Interviewer: The starting design is an antibody Fv against valyl-tRNA synthetase from Actinomycetes.

Target: MSFQAYLDTIEEKTGLTPRQLIEIAQSRGYDDASVKAGVILDWLKADYGLGRGHGMALVHVIKRGPQIDAKHVGTTGSHSDESDVLWLDGKATKPA

Starting design: VH: QVELVQSGAEVKKPGESLKISCKGSGYLSDFDSIGWVRQAPGKGLEWMGEINPGFDVDEYSPSFQGQVTISADKSISTAYLQWSSLKASDTAMYYCARWDLYYSSYQYWGQGTLVTVSS VL: DIALTQPASVSGSPGQSITISCTGTSSDIGTHNDVSWYQQHPGKAPKLMIYEVSKRPSGVSNRFSGSKSGNTASLTISGLQAEDEADYYCSSFDDEDDTWVFGGGTKLTVL

The predicted pose of the binder on its target:
Amino acid sequence: MSFQAYLDTIEEKTGLTPRQLIEIAQSRGYDDASVKAGVILDWLKADYGLGRGHGMALVHVIKRGPQIDAKHVGTTGSHSDESDVLWLDGKATKPA
Amino acid sequence: QVELVQSGAEVKKPGESLKISCKGSGYLSDFDSIGWVRQAPGKGLEWMGEINPGFDVDEYSPSFQGQVTISADKSISTAYLQWSSLKASDTAMYYCARWDLYYSSYQYWGQGTLVTVSS
Amino acid sequence: DIALTQPASVSGSPGQSITISCTGTSSDIGTHNDVSWYQQHPGKAPKLMIYEVSKRPSGVSNRFSGSKSGNTASLTISGLQAEDEADYYCSSFDDEDDTWVFGGGTKLTVL
Repeated sequence: MSFQAYLDTIEEKTGLTPRQLIEIAQSRGYDDASVKAGVILDWLKADYGLGRGHGMALVHVIKRGPQIDAKHVGTTGSHSDESDVLWLDGKATKPA
Repeated sequence: QVELVQSGAEVKKPGESLKISCKGSGYLSDFDSIGWVRQAPGKGLEWMGEINPGFDVDEYSPSFQGQVTISADKSISTAYLQWSSLKASDTAMYYCARWDLYYSSYQYWGQGTLVTVSS
Repeated sequence: DIALTQPASVSGSPGQSITISCTGTSSDIGTHNDVSWYQQHPGKAPKLMIYEVSKRPSGVSNRFSGSKSGNTASLTISGLQAEDEADYYCSSFDDEDDTWVFGGGTKLTVL
């Protein structure tokens, strides 16, 4: 499952867009560099039922933002992601 | 190119400790987890657990929780699998593999480390 | 903790098509689209053949295809060749245990 597909599945499971979840995380201070990923993962599991696979995708966006590293995009050859920037504003609003 | 190079084969006795290694090369993103997979002689693949060194997060299969320790040293791009007290049933091939978020799978595999535990 | 169920063995003749099944539950294959298939020749590390249910990595023959329906994923190998003789494993993430799981493996014999 590509990175964007993980985010889309998170929306399906939670009913919240990735941006809404990120804003909640920011309100809890989870974008602070001192907050460990495990704390965020525990919160996502407890409050939203998200497992580690999906949770790590959100941790990335919370900590690093929506920009995909160009090296990462090119490391695996055939990659299904169409953009260097992740879409956070919900599946219904995703550009075509 | 990503390569995973594992430490050499081990012959041990029950009760001994062991730490085997998996050294990666090439670019590793914060999302790349290193997983450990056991394959007992003549048996299938068993996921043991993983570590994400970029975020210092690990996870264990329930079957292996408390049985092994998975760790990493990010400064030398190396992951470890460690036993404090080996059992004969730990005799197996142990693979490390790099989980790739864009493939949602283990794309890159080490060559394996054969661990033999016998009295 | 529920393993993915595969047949222990399958066989086919050169040129035939075969299908290997991988049955899980609603907590793994049923809810995830990260099903992968790995080929393992004797003495070798596994090699990724299929990812995201049906996609092939670069360099994998289009004779290999994957699909899923409900809780069951399938690997189909068409135009069987001798080098296809190997063990095949499926995998999926499992929400119940929050872990990756492998199938038990299928030995493919090319007769």

How does it sit?

Designer: Heavy-chain F31, F55 and V57 cover a helical surface around target A37, M56 and H60, while CDR-H3 meets target F3, Y6 and H72. Acidic antibody residues pair with target K13, R52 and R64. Numbering runs sequentially along each chain. All structures and binding outcomes here are computed, not measured.

Interviewer: In the first round, does heavy-chain Y102->N + S104->M help or hurt?

Designer: Neither, by prediction, so the start remains the running best. In CDR-H3, N102 gives up tyrosine's broad packing but hydrogen-bonds to the backbone of target H72. M104 stays against target Y6 and loses serine's bond to target M1.

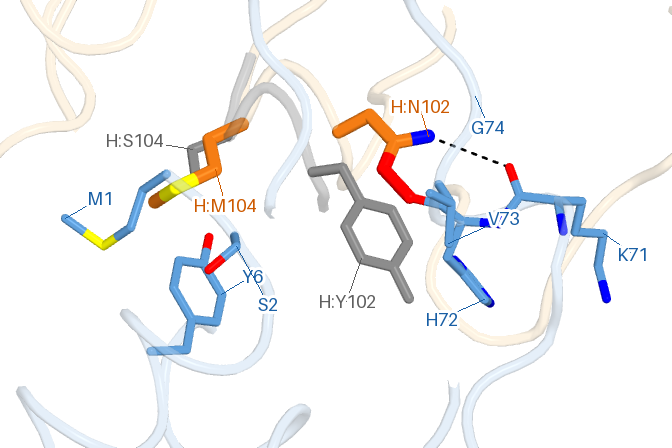
Heavy-chain Y102->N + S104->M, with old side chains gray, new ones orange and target residues, including M1, Y6 and H72, blue. Dashes in these pictures mark polar contacts in a single prediction; the text counts only contacts that most of the models share.

Interviewer: Does binding survive heavy-chain D100->Q + light-chain W100->S intact?

Designer: No, predicted binding weakens. The aspartate only grazes target H72, and the tryptophan target Y6. The variant cannot be placed reliably, so contacts offer no explanation. Either original residue might support the shape of its loop.

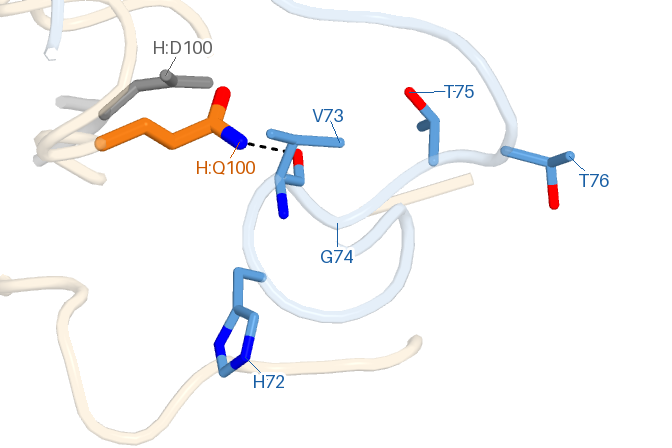
Heavy-chain D100->Q, with target H72 through T76.

Interviewer: Does heavy-chain E59->D bring about stronger binding than that of the running best?

Designer: No; predicted binding is about equal. Both acids rest against target R52, so this CDR-H2 position seems to tolerate a shorter side chain of the same charge.

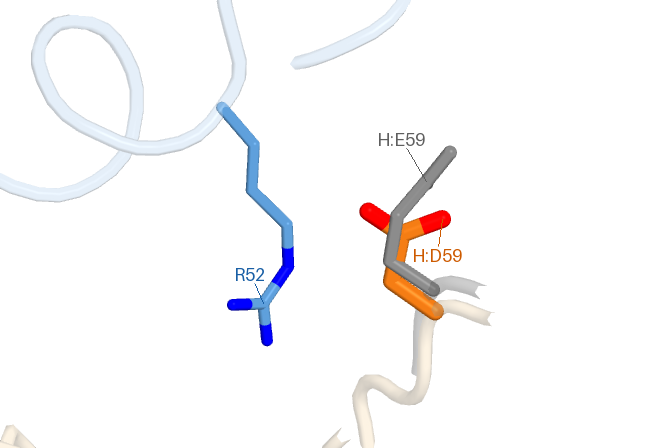
Heavy-chain E59->D beside target R52.

Interviewer: Does heavy-chain Y102->F + Y103->I help or hurt?

Designer: Neither, as modelled. F102 keeps target I68, loses tyrosine's other packing and gains a backbone hydrogen bond to target S2. Position 103 stays peripheral, brushing target S2 instead of G77 and S78. Gains and losses may cancel.

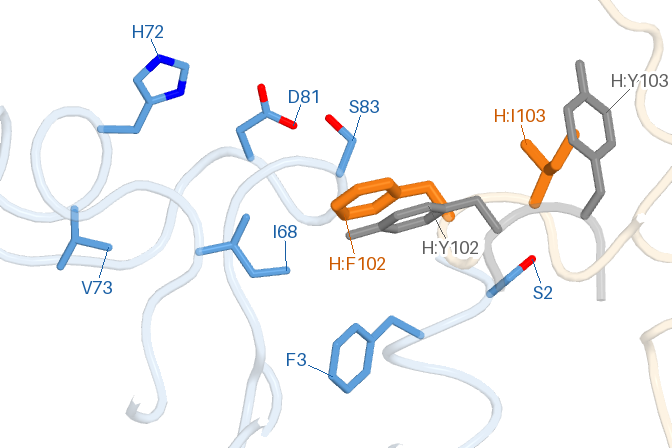
Heavy-chain Y102->F + Y103->I, with target S2, F3, I68 and H72.

Interviewer: Does binding survive heavy-chain S104->P intact?

Designer: Yes, it is predicted to hold, and the start is still the running best. Proline trades serine's hydrogen bond to target M1 for packing against it. Serine, methionine and proline all reach target Y6, and the hydroxyl appears dispensable.

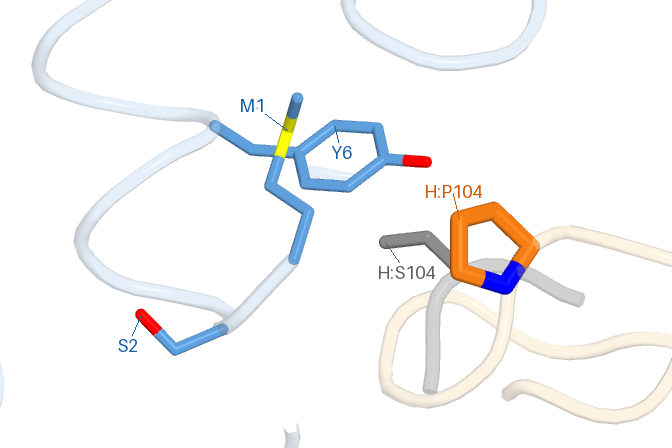
Heavy-chain S104->P, with target M1, S2 and Y6.

Interviewer: Does heavy-chain D30->Y + F55->Y give stronger binding than the running best?

Designer: Yes, stronger binding is predicted, and both replacements carry forward. In CDR-H1, Y30 exchanges a salt bridge with target R64 for a hydrogen bond and lies against target R64, K71 and H72. In CDR-H2, Y55 keeps its ring against target A37, M56 and K63 and adds a hydrogen bond to target H60. Tyrosine plausibly suits this mix of nonpolar and polar neighbours, but neither replacement can be credited alone.

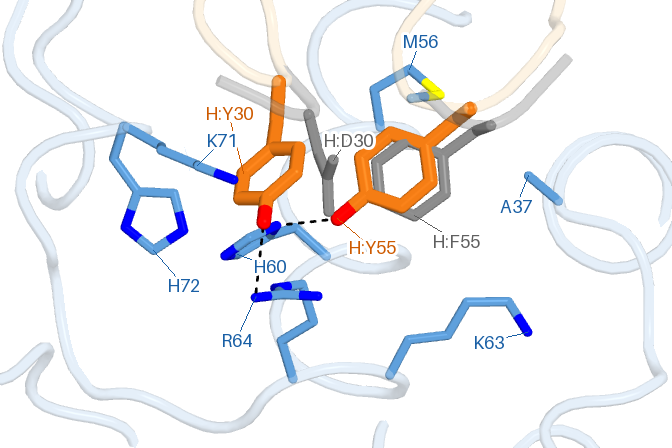
Heavy-chain D30->Y + F55->Y, with target A37, M56, H60, R64 and H72.

Interviewer: Does heavy-chain Y30->D + F31->L + D100->E + Y102->F help or hurt?

Designer: It helps in the prediction and becomes the running best. D30 restores the salt bridge to target R64. L31 fits against target F3, M56 and H60, much where phenylalanine sits, and both D30 and L31 form backbone bonds with target H72. The longer E100 turns a glancing touch on target T76 into a hydrogen bond. F102 loses tyrosine's bond to target D81 but keeps its backbone bond to target M1. The individual contributions cannot be separated.

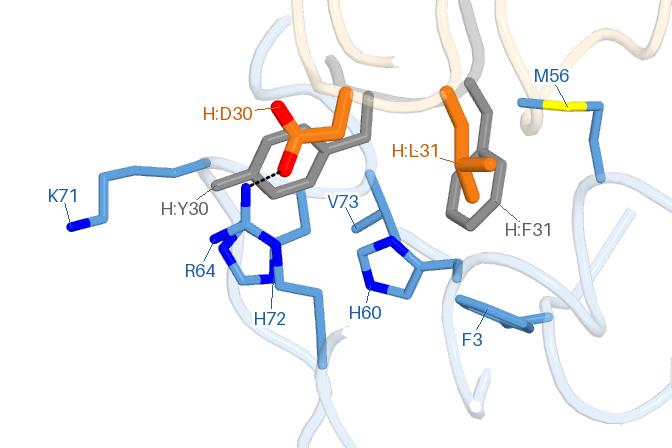
Heavy-chain Y30->D + F31->L, with target F3, M56, H60, R64 and H72.

Interviewer: Does binding survive heavy-chain Y103->I intact?

Designer: No, computed binding weakens. Tyrosine only skims target M1, whereas isoleucine settles against target T76. Meanwhile heavy-chain D30 loses its backbone bond to target H72, and heavy-chain L31 leaves target M56. The cost may be indirect and depend on context, since this replacement is tolerated in the earlier pairing.

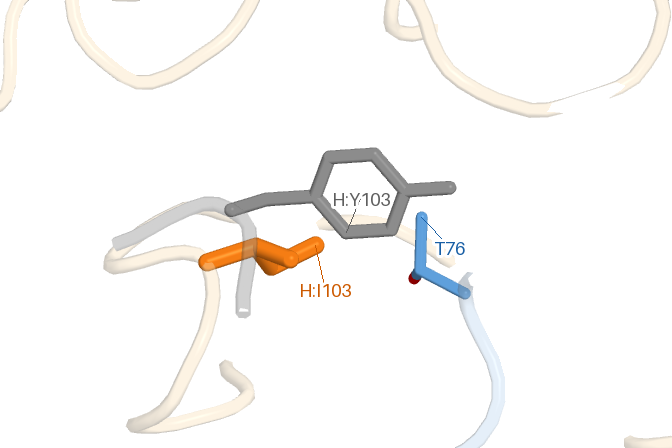
Heavy-chain Y103->I beside target T76.

Interviewer: Does heavy-chain N52->L bring about stronger binding than that of the running best?

Designer: No, predicted binding weakens sharply. Asparagine in CDR-H2 scarcely meets target M56. Leucine presses against target R52 and M56, the pose shifts, and the CDR-H1 backbone bonds to target H72 disappear. A bulkier, nonpolar side chain may keep the antibody from seating as before.

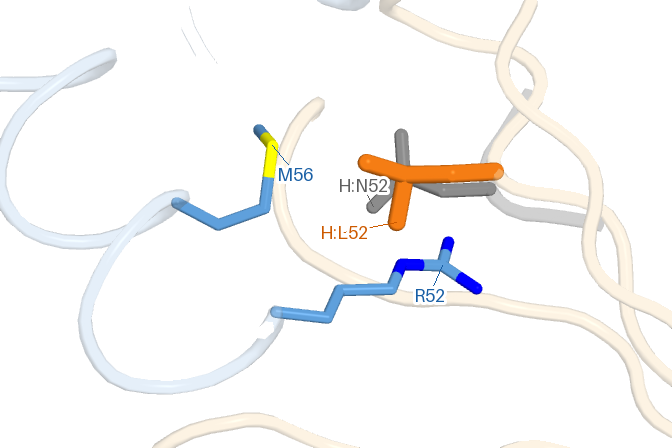
Heavy-chain N52->L, with target R52 and M56.

Interviewer: Does light-chain V53->D help or hurt?

Designer: It helps, as modelled, and joins the running best. Neither residue at this CDR-L2 position makes lasting contact with the target, so contacts don't explain the gain. Extra negative charge might complement the site's lysines and arginines from a distance.

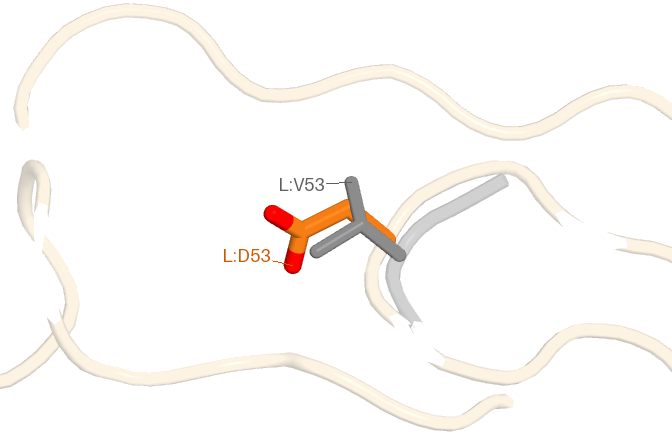
Light-chain V53->D, with no target residue close enough to draw.

Interviewer: Does binding survive light-chain E96->D intact?

Designer: Yes, predicted binding is essentially unchanged, and the running best keeps E96. This CDR-L3 position hydrogen-bonds to target K45 through its backbone either way, which probably makes side-chain length unimportant.

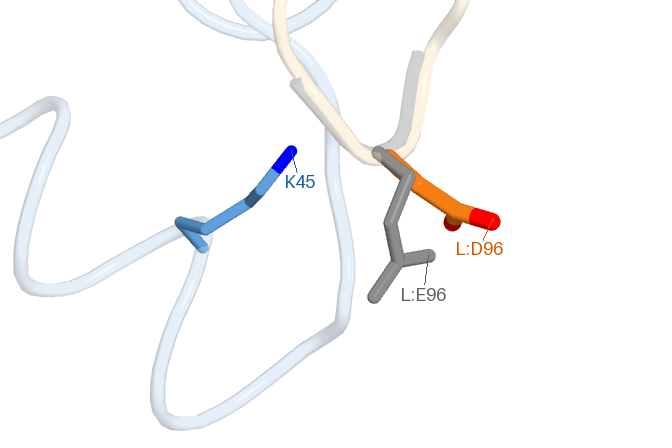
Light-chain E96->D beside target K45.

Interviewer: With light-chain D53 present, does heavy-chain N52->L give stronger binding than the running best?

Designer: No, modelled binding again falls steeply. Leucine turns a faint touch on target M56 into packing, and the pose moves. Heavy-chain Y55 loses its packing against target H60, and heavy-chain W99 leaves target Y6. Extra local contact seems to come at the expense of the wider fit.

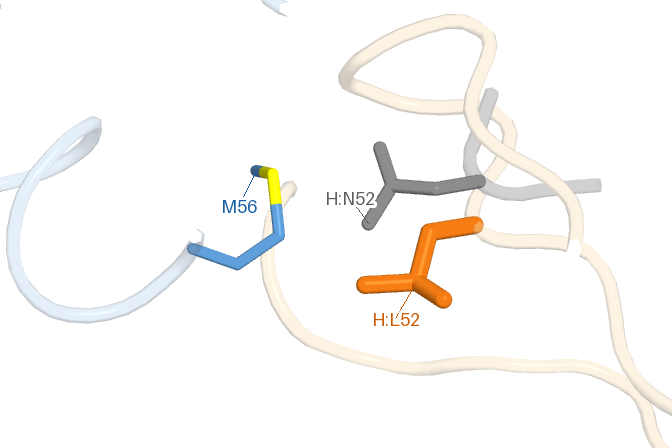
Heavy-chain N52->L beside target M56.

Interviewer: Does heavy-chain S33->Y + light-chain F93->Y help or hurt?

Designer: It hurts, by prediction. Heavy-chain Y33 brushes target R52 and M56, where serine has no stable contact, and light-chain position 93 moves from target R52 to G53. Target R52 also loses its salt bridge with heavy-chain E50 and its contact with heavy-chain E59. Added bulk may disturb the arginine's surroundings, though either replacement could be responsible.

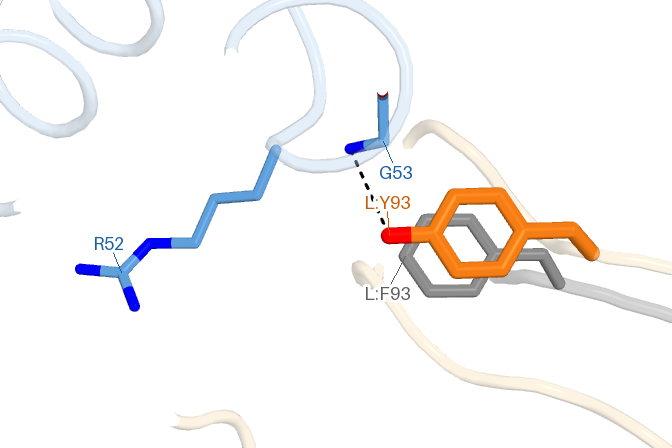
Light-chain F93->Y, with target R52 and G53.

Interviewer: Does binding survive light-chain D98->E intact?

Designer: No, it is predicted to weaken greatly. Aspartate in CDR-L3 forms a salt bridge with target K45 and hydrogen bonds with target R52, including its backbone. Glutamate loses these and bonds to target H54 and the G51 backbone instead. The charge is identical, so the extra methylene probably misplaces the carboxylate at the start of this target helix.

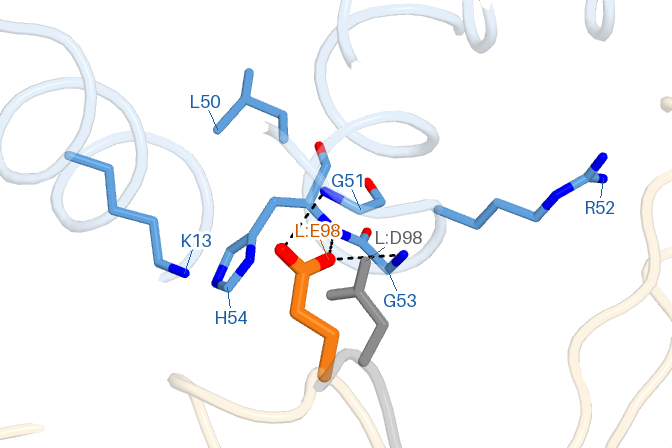
Light-chain D98->E, with the old binder laid onto the new pose beside target G51, R52 and H54.

Interviewer: Does heavy-chain Y55->K bring about stronger binding than that of the running best?

Designer: No, computed binding is far weaker. Tyrosine spans target A37, M56, V59, H60 and K63 and hydrogen-bonds to H60. The lysine variant has no dependable pose, but losing the ring and bringing positive charge near target K63 and R64 are both plausible costs.

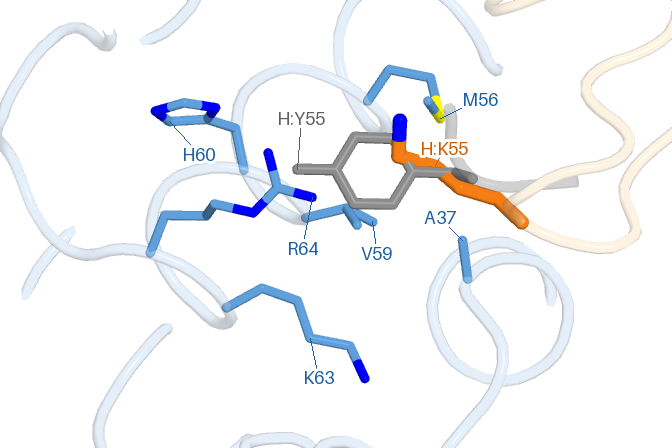
Heavy-chain Y55->K, with target A37, M56, V59, H60, K63 and R64.

Interviewer: Which design is best overall?

Designer: The one from round ten, carrying heavy-chain F31->L + F55->Y + D100->E + Y102->F and light-chain V53->D. It is predicted to bind far better than the start, with moderate confidence in its modelled interface.

Final design: VH: QVELVQSGAEVKKPGESLKISCKGSGYLSDLDSIGWVRQAPGKGLEWMGEINPGYDVDEYSPSFQGQVTISADKSISTAYLQWSSLKASDTAMYYCARWELFYSSYQYWGQGTLVTVSS VL: DIALTQPASVSGSPGQSITISCTGTSSDIGTHNDVSWYQQHPGKAPKLMIYEDSKRPSGVSNRFSGSKSGNTASLTISGLQAEDEADYYCSSFDDEDDTWVFGGGTKLTVL

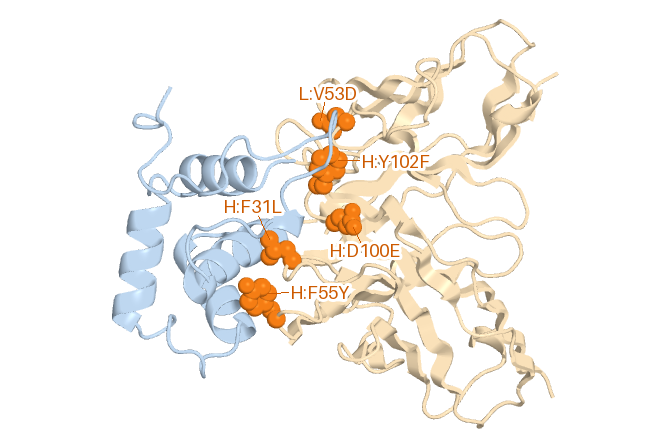
The final complex, with the target pale blue, the binder pale orange and side chains that differ from the start as orange spheres.

Interviewer: What does this target want from a binder?

Designer: The predictions favor a nonpolar centre bordered by well-placed acids. Heavy-chain position 55 suits an aromatic ring over target A37, M56 and V59, with tyrosine also bonding to target H60. Heavy-chain L31, V57, W99 and L101 extend the hydrophobic cover across target M56, L41, F3 and Y6.

Around that centre, heavy-chain D30 and E50 pair with target R64 and R52, and light-chain D95 and D98 with target K13 and K45. Light-chain position 98 strongly prefers aspartate to glutamate, and aspartate is also favored at light-chain 53, outside direct contact. Heavy-chain 59, 102 and 104 and light-chain 96 tolerate the alternatives tried.

The predictions argue against leucine at heavy-chain 52, lysine at heavy-chain 55 and, in the improved background, isoleucine at heavy-chain 103. They also disfavor jointly enlarging heavy-chain 33 and light-chain 93 near target R52, and the paired loss of heavy-chain D100 and light-chain W100 to glutamine and serine. A residue that hardly touches this target is not necessarily free to change.